Designing a minibinder against an IrrE N-terminal-like domain

The surface this binder covers on its target, an IrrE N-terminal-like domain-containing protein, runs from a lysine-rich stretch along a largely hydrophobic strand to neighboring helices bearing histidines and acidic side chains. The binder has 87 residues. Every structure and outcome here comes from computation, and none has been confirmed by experiment.

Target sequence: MLSHNDIRIGFKKLGRKKVLGLAYKEENRIEIDSSLKGKDFINVTIHELLHILHPYLLEEEIDNSANVITHFLDKYGVIKTEENSNKIV

Starting binder: MRRLEQFRGPLAKSLAERYYRALRAGDEGRAERLTRRIRRLARRAGLSEDDADLFLSFAEVIDNGHFGPANMARLRRVFEALEEAQQ

Backbone model:
Amino acid sequence: MLSHNDIRIGFKKLGRKKVLGLAYKEENRIEIDSSLKGKDFINVTIHELLHILHPYLLEEEIDNSANVITHFLDKYGVIKTEENSNKIV
Amino acid sequence: MRRLEQFRGPLAKSLAERYYRALRAGDEGRAERLTRRIRRLARRAGLSEDDADLFLSFAEVIDNGHFGPANMARLRRVFEALEEAQQ
């Protein structure tokens, strides 16, 4: 079973190739487009990690999973809203 | 090549696979000839140079590359057009 210490991540300009991220399953390595920010960065990073952790999942299943996880991390992660928190740090 | 499974058109998929294999083998001459053939077919199919660039970018990385949904939808249309141009 893979842990976070077994996976490598790199950042590179990939926009010219119209690619958001790359997953090298045999190397347990991902590359993320260095121009990605915010939710797009989170979404693409989760997407590529899911390819490494669950290599038998279909692309559509991984895309949906990454979208769902990103949605909830965005809404409830480090986002502080006064409706959901007693105070703002 | 799992990402090729989402596309139809055996001739267009063969083009992508041959380009990928030429690059993996370091056969720059074959890759260059395939690039010219792909661009010619794209022009016959009424595709833009940017559409041909998208096809080539996908064929370069195939199973390893993640493209956004807009580009994947374009790519599906590009595969269909290239398939028709070869028939």

Each mutant is compared with the parent sequence, meaning the best design so far.

Q: What does V61->W/H66->L/F67->E do to the binder loop between helices 3 and 4?

A: Predicted affinity is lower. In the parent, V61 rests against target L22, and F67 against target K18 and V19. H66 pairs its backbone with target L20 and G21, lies against V44 and H47, and hydrogen-bonds to E48. The mutant has no reliable pose, and no single substitution can be blamed.

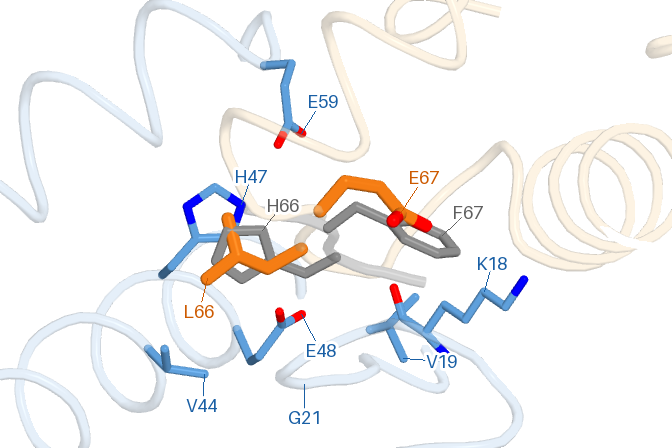
Binder H66->L/F67->E near target K18, V19, H47 and E48, with old side chains gray, new ones orange and target residues blue. In every panel, a dashed line is a polar contact in that particular model; the description keeps to bonds found in a majority of the models.

Q: How does G65->N fare in the same loop?

A: The mutant is predicted to bind more weakly and cannot be placed with confidence. G65 only grazes target V19, G21 and L22. Glycine may supply a backbone shape or a close approach that a side chain obstructs.

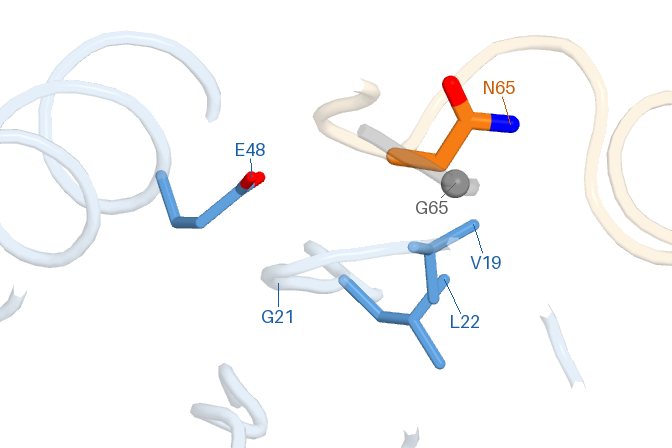
Binder G65->N beside target V19, G21 and L22.

Q: What follows from R2->Y, at the binder's N-terminus?

A: Predicted binding is reduced. R2 sits near target K25, so removing its positive charge might be expected to relieve repulsion. Yet the pose becomes uncertain, and the contacts do not explain why.

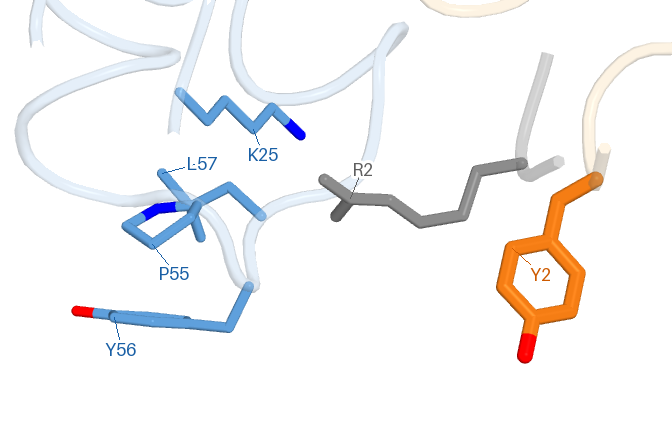
Binder R2->Y near target K25, P55 and Y56.

Q: What about L54->Y, in binder helix 3?

A: The modelled interface deteriorates, leaving no dependable pose. L54 leans on target K18, whose long hydrocarbon stem can suit a leucine. A bulkier ring may fit less well.

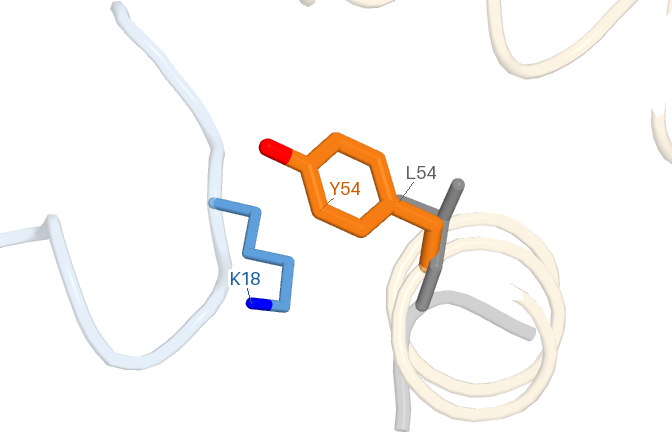
Binder L54->Y beside target K18.

Q: One turn along that helix, what is the effect of S57->D?

A: Predicted affinity drops. S57 touches target K17, so an acid looks plausible, but no trustworthy arrangement emerges. Perhaps this spot needs a small neutral group more than an opposite charge.

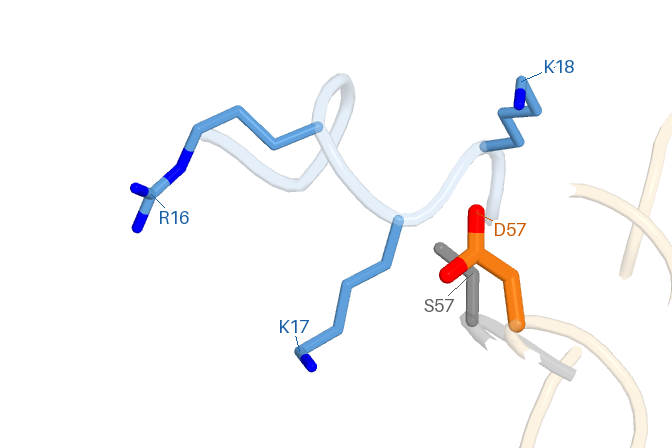
Binder S57->D near target R16, K17 and K18.

Q: What happens with E60->D, at the end of helix 3?

A: Predicted binding is improved. D60 keeps the salt bridge that E60 makes to target K17, using a side chain one carbon shorter. Elsewhere, binder N64 and N71 gain hydrogen bonds to the backbones of target A23 and K18, respectively, suggesting that the loop settles more snugly. This mutant becomes the parent sequence.

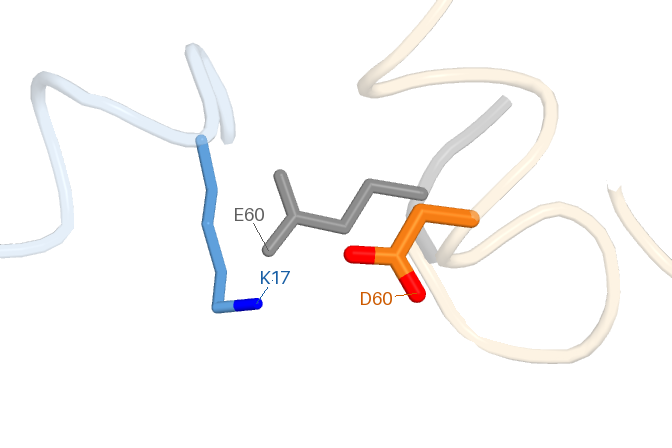
Binder E60->D beside target K17.

Q: How does L54->N/S57->A/F67->H compare, spanning helix 3 and the loop?

A: It is predicted to bind much more weakly, and its placement is unresolved. Polar residues replace the hydrophobic L54 and F67 around target K18, while S57 loses its hydroxyl near target K17. Any of these could matter.

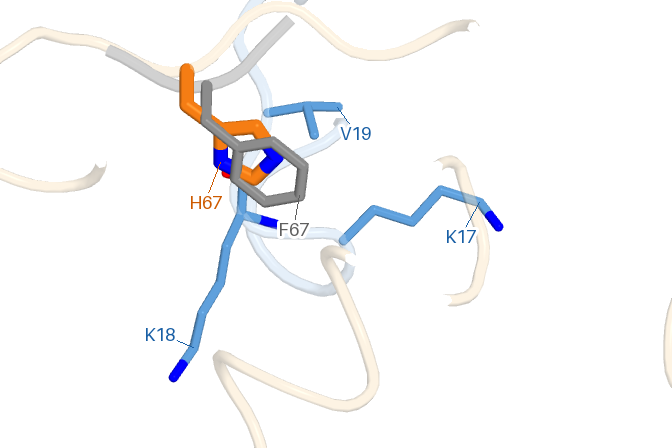
Binder F67->H near target K17, K18 and V19.

Q: And D50->E/F67->K/G68->S, in the same helix and loop?

A: Predicted affinity is far lower, with no credible pose. The substitutions lengthen the acid that bridges to target K18, put a positive charge where F67 meets that lysine, and enlarge a glycine that skims target L20. Charge repulsion is one possible cause.

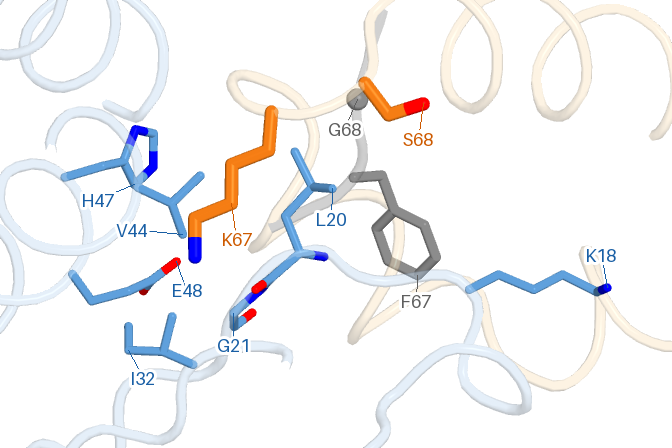
Binder F67->K/G68->S overlaid on the parent's pose, near target K18, L20 and G21.

Q: What does the loop substitution F67->L do alone?

A: The modelled interface deteriorates sharply, and the binder finds no settled position. Leucine is still hydrophobic, but it may not replace the broad, flat face that F67 presents to target K18 and V19.

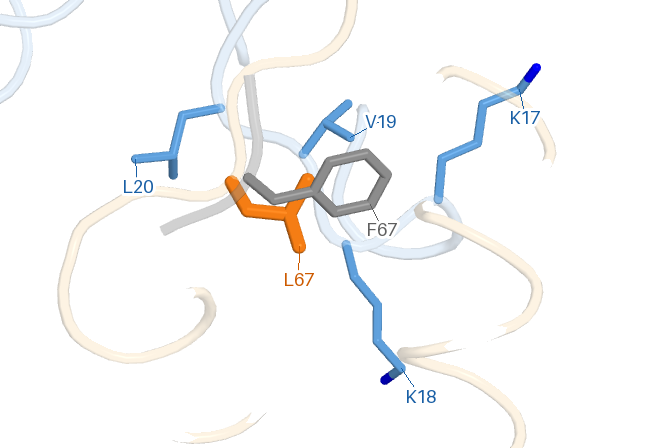
Binder F67->L beside target K18, V19 and L20.

Q: And F67->V?

A: Predicted binding is greatly reduced, again without a reliable pose. Valine is shorter still and probably covers little of target K18 and V19. Hydrophobicity alone seems insufficient here.

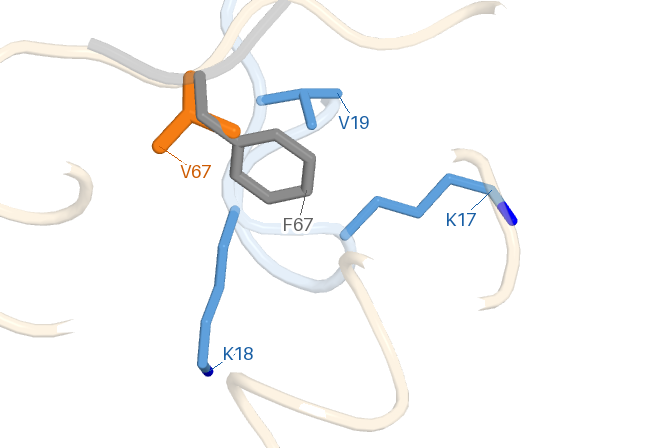
Binder F67->V beside target K17, K18 and V19.

Q: What comes of D50->L/G65->A/N71->K, in helix 3, the loop and helix 4?

A: Predicted affinity falls steeply, and the docking is uncertain. Leucine cannot keep the D50 salt bridge to target K18, and a positive charge replaces N71, which hydrogen-bonds to that lysine's backbone. The loop also loses G65, so the causes cannot be separated.

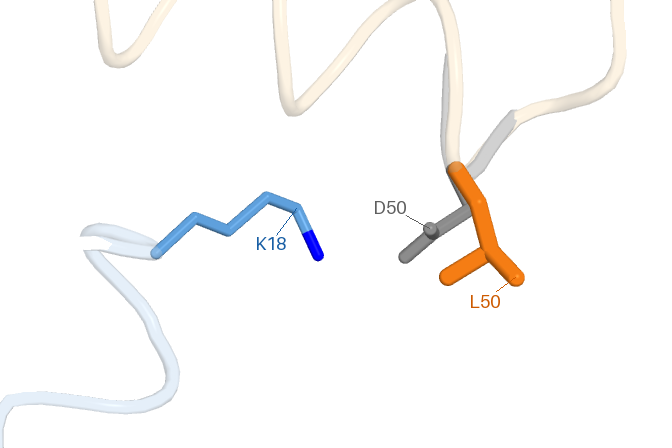
Binder D50->L overlaid on the parent's pose, beside target K18.

Q: What is the result of V61->F, early in the loop?

A: The mutant is predicted to bind more tightly. V61 contacts target L22, whereas the longer ring of F61 reaches target K17 as well, plausibly covering more nonpolar surface. Binder S57 gains contact with target K18, although binder R3 loses its salt bridge to target E59. F61 joins D60 in the parent sequence.

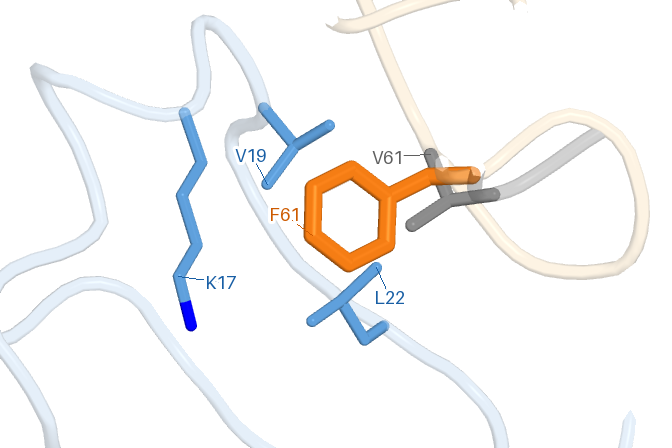
Binder V61->F among target K17, V19 and L22.

Q: How does S57->D/G65->T/H66->Q perform across helix 3 and the loop?

A: Predicted binding is much weaker, with no clear pose. S57, now hydrogen-bonded to the backbone of target K17, is replaced, along with G65 and the H66 ring beside target V44 and H47. Earlier single mutants make positions 57 and 65 suspects, without clearing 66.

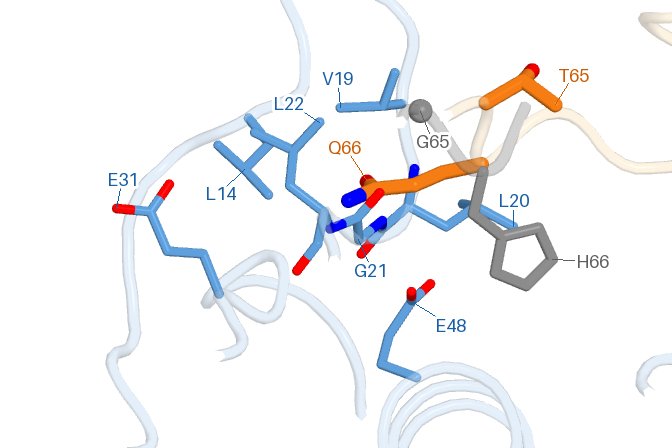
Binder G65->T/H66->Q overlaid on the parent's pose, near target L20, G21, L22 and E48.

Q: What about F67->Y, which adds a hydroxyl to the ring?

A: Predicted affinity is far lower. Y67 lies against target K18 and V19 just as F67 does, but binder N71 loses its hydrogen bond to the K18 backbone. That may contribute, though the contacts hardly explain so large a drop.

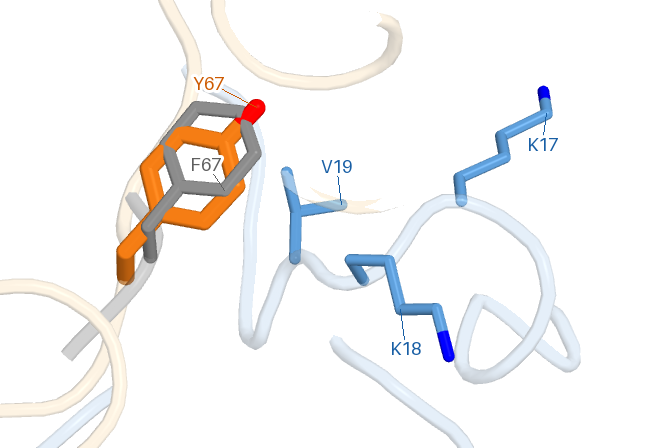
Binder F67->Y beside target K17, K18 and V19.

Q: What happens with S57->K/H66->A/F67->Y?

A: The modelled interface deteriorates badly, and no pose is convincing. K57 brings positive charge toward target K17 and K18, while A66 lacks the ring that meets target V44 and H47 and hydrogen-bonds to E48. Either could add to the effect of Y67.

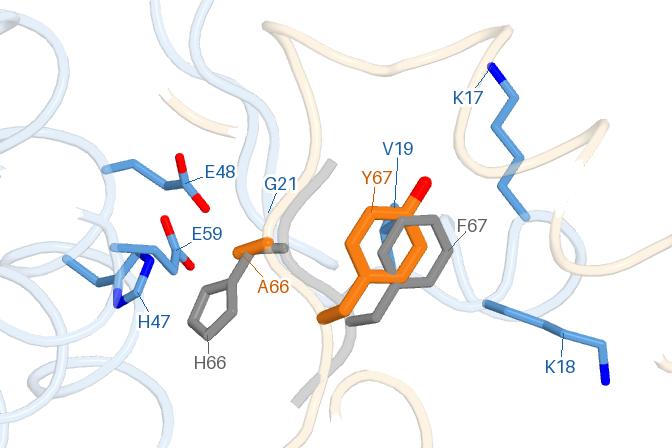
Binder H66->A/F67->Y near target K18, V19, H47 and E48.

Q: And N64->V/H66->Y/F67->Y, all within the loop?

A: Predicted affinity is much higher. V64 retains the backbone pairing of N64 with target A23 and adds nonpolar contact with A23 and Y24. Y66 keeps the pairing with target L20 and G21 and the contact with V44 and H47, but hydrogen-bonds to target D63 in place of E48. Y67 stays against target K18 and V19. Farther away, binder M1 gains hydrogen bonds with target K25 and P55 and touches L58.

Binder S57 loses contact with target K18, and the N71 hydrogen bond disappears again, so that bond is evidently dispensable here. Since Y67 alone is unfavorable, the gain probably depends on V64, Y66 or the combination. All three substitutions enter the parent sequence.

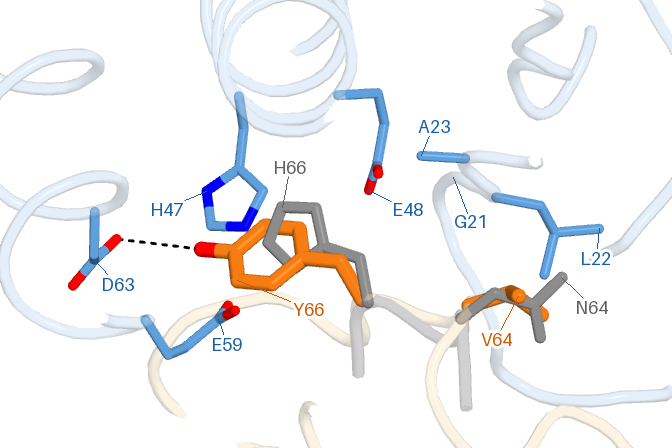
Binder N64->V/H66->Y near target G21, A23, H47, E48 and D63.

Q: What does R3->K/L54->V/F61->N do, at the N-terminus, helix 3 and the loop?

A: Predicted binding is severely reduced, and the placement becomes doubtful. In the parent, R3 now forms a salt bridge with target E48 and lies against H51, L54 meets target K18, and F61 covers target K17, V19 and L22. Losing that ring may hurt, but the other substitutions could too.

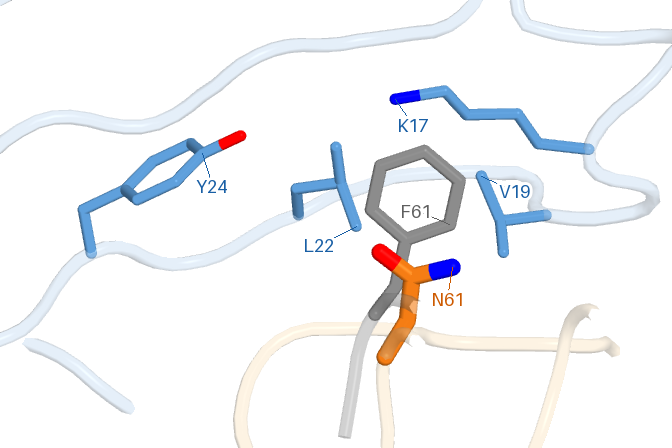
Binder F61->N near target K17, V19, L22 and Y24.

Q: How does F61->I fare alone?

A: It is predicted to bind far more weakly. I61 keeps contact with target V19 but loses K17 and L22, while binder V64 shifts its side-chain contact from target A23 to L22. As with valine earlier, a short branched side chain seems unable to span this patch.

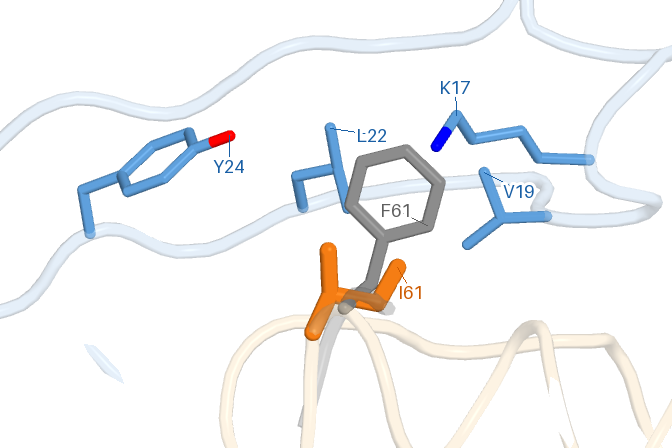
Binder F61->I near target K17, V19, L22 and Y24.

The best design overall carries E60->D/V61->F/N64->V/H66->Y/F67->Y. Its modelled interface is confident, and its predicted affinity is far higher than that of the starting binder.

Final binder: MRRLEQFRGPLAKSLAERYYRALRAGDEGRAERLTRRIRRLARRAGLSEDDADLFLSFADFIDVGYYGPANMARLRRVFEALEEAQQ

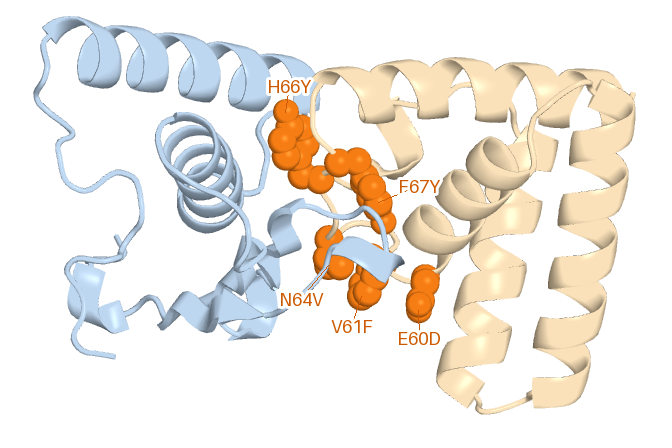
The final complex, with the target pale blue, the binder pale orange and side chains that differ from the start shown as orange spheres.

The predictions favor a binder loop that pairs its backbone with target L20, G21 and A23 and covers the surrounding surface with rings. They favor phenylalanine at binder position 61, over target K17, V19 and L22, and an aromatic at 67, over target K18 and V19. Tyrosine at 67 is favored only together with valine at 64, beside target A23 and Y24, and tyrosine at 66, which reaches target V44, H47 and D63.

Around the target's lysines, the predictions support keeping binder D50, L54 and S57. They prefer aspartate to glutamate at 60, although its salt bridge is absent from the final model. At the binder's N-terminus, M1 meets target K25, P55 and L58, R3 meets E48 and H51, and Q6 meets E59, though none is tested alone.

The predictions disfavor isoleucine at binder position 61, leucine or valine at 67, tyrosine at 2 or 54, and aspartate at 57. Every mutant that replaces G65 also fares worse, so even a residue with very little contact can be worth keeping.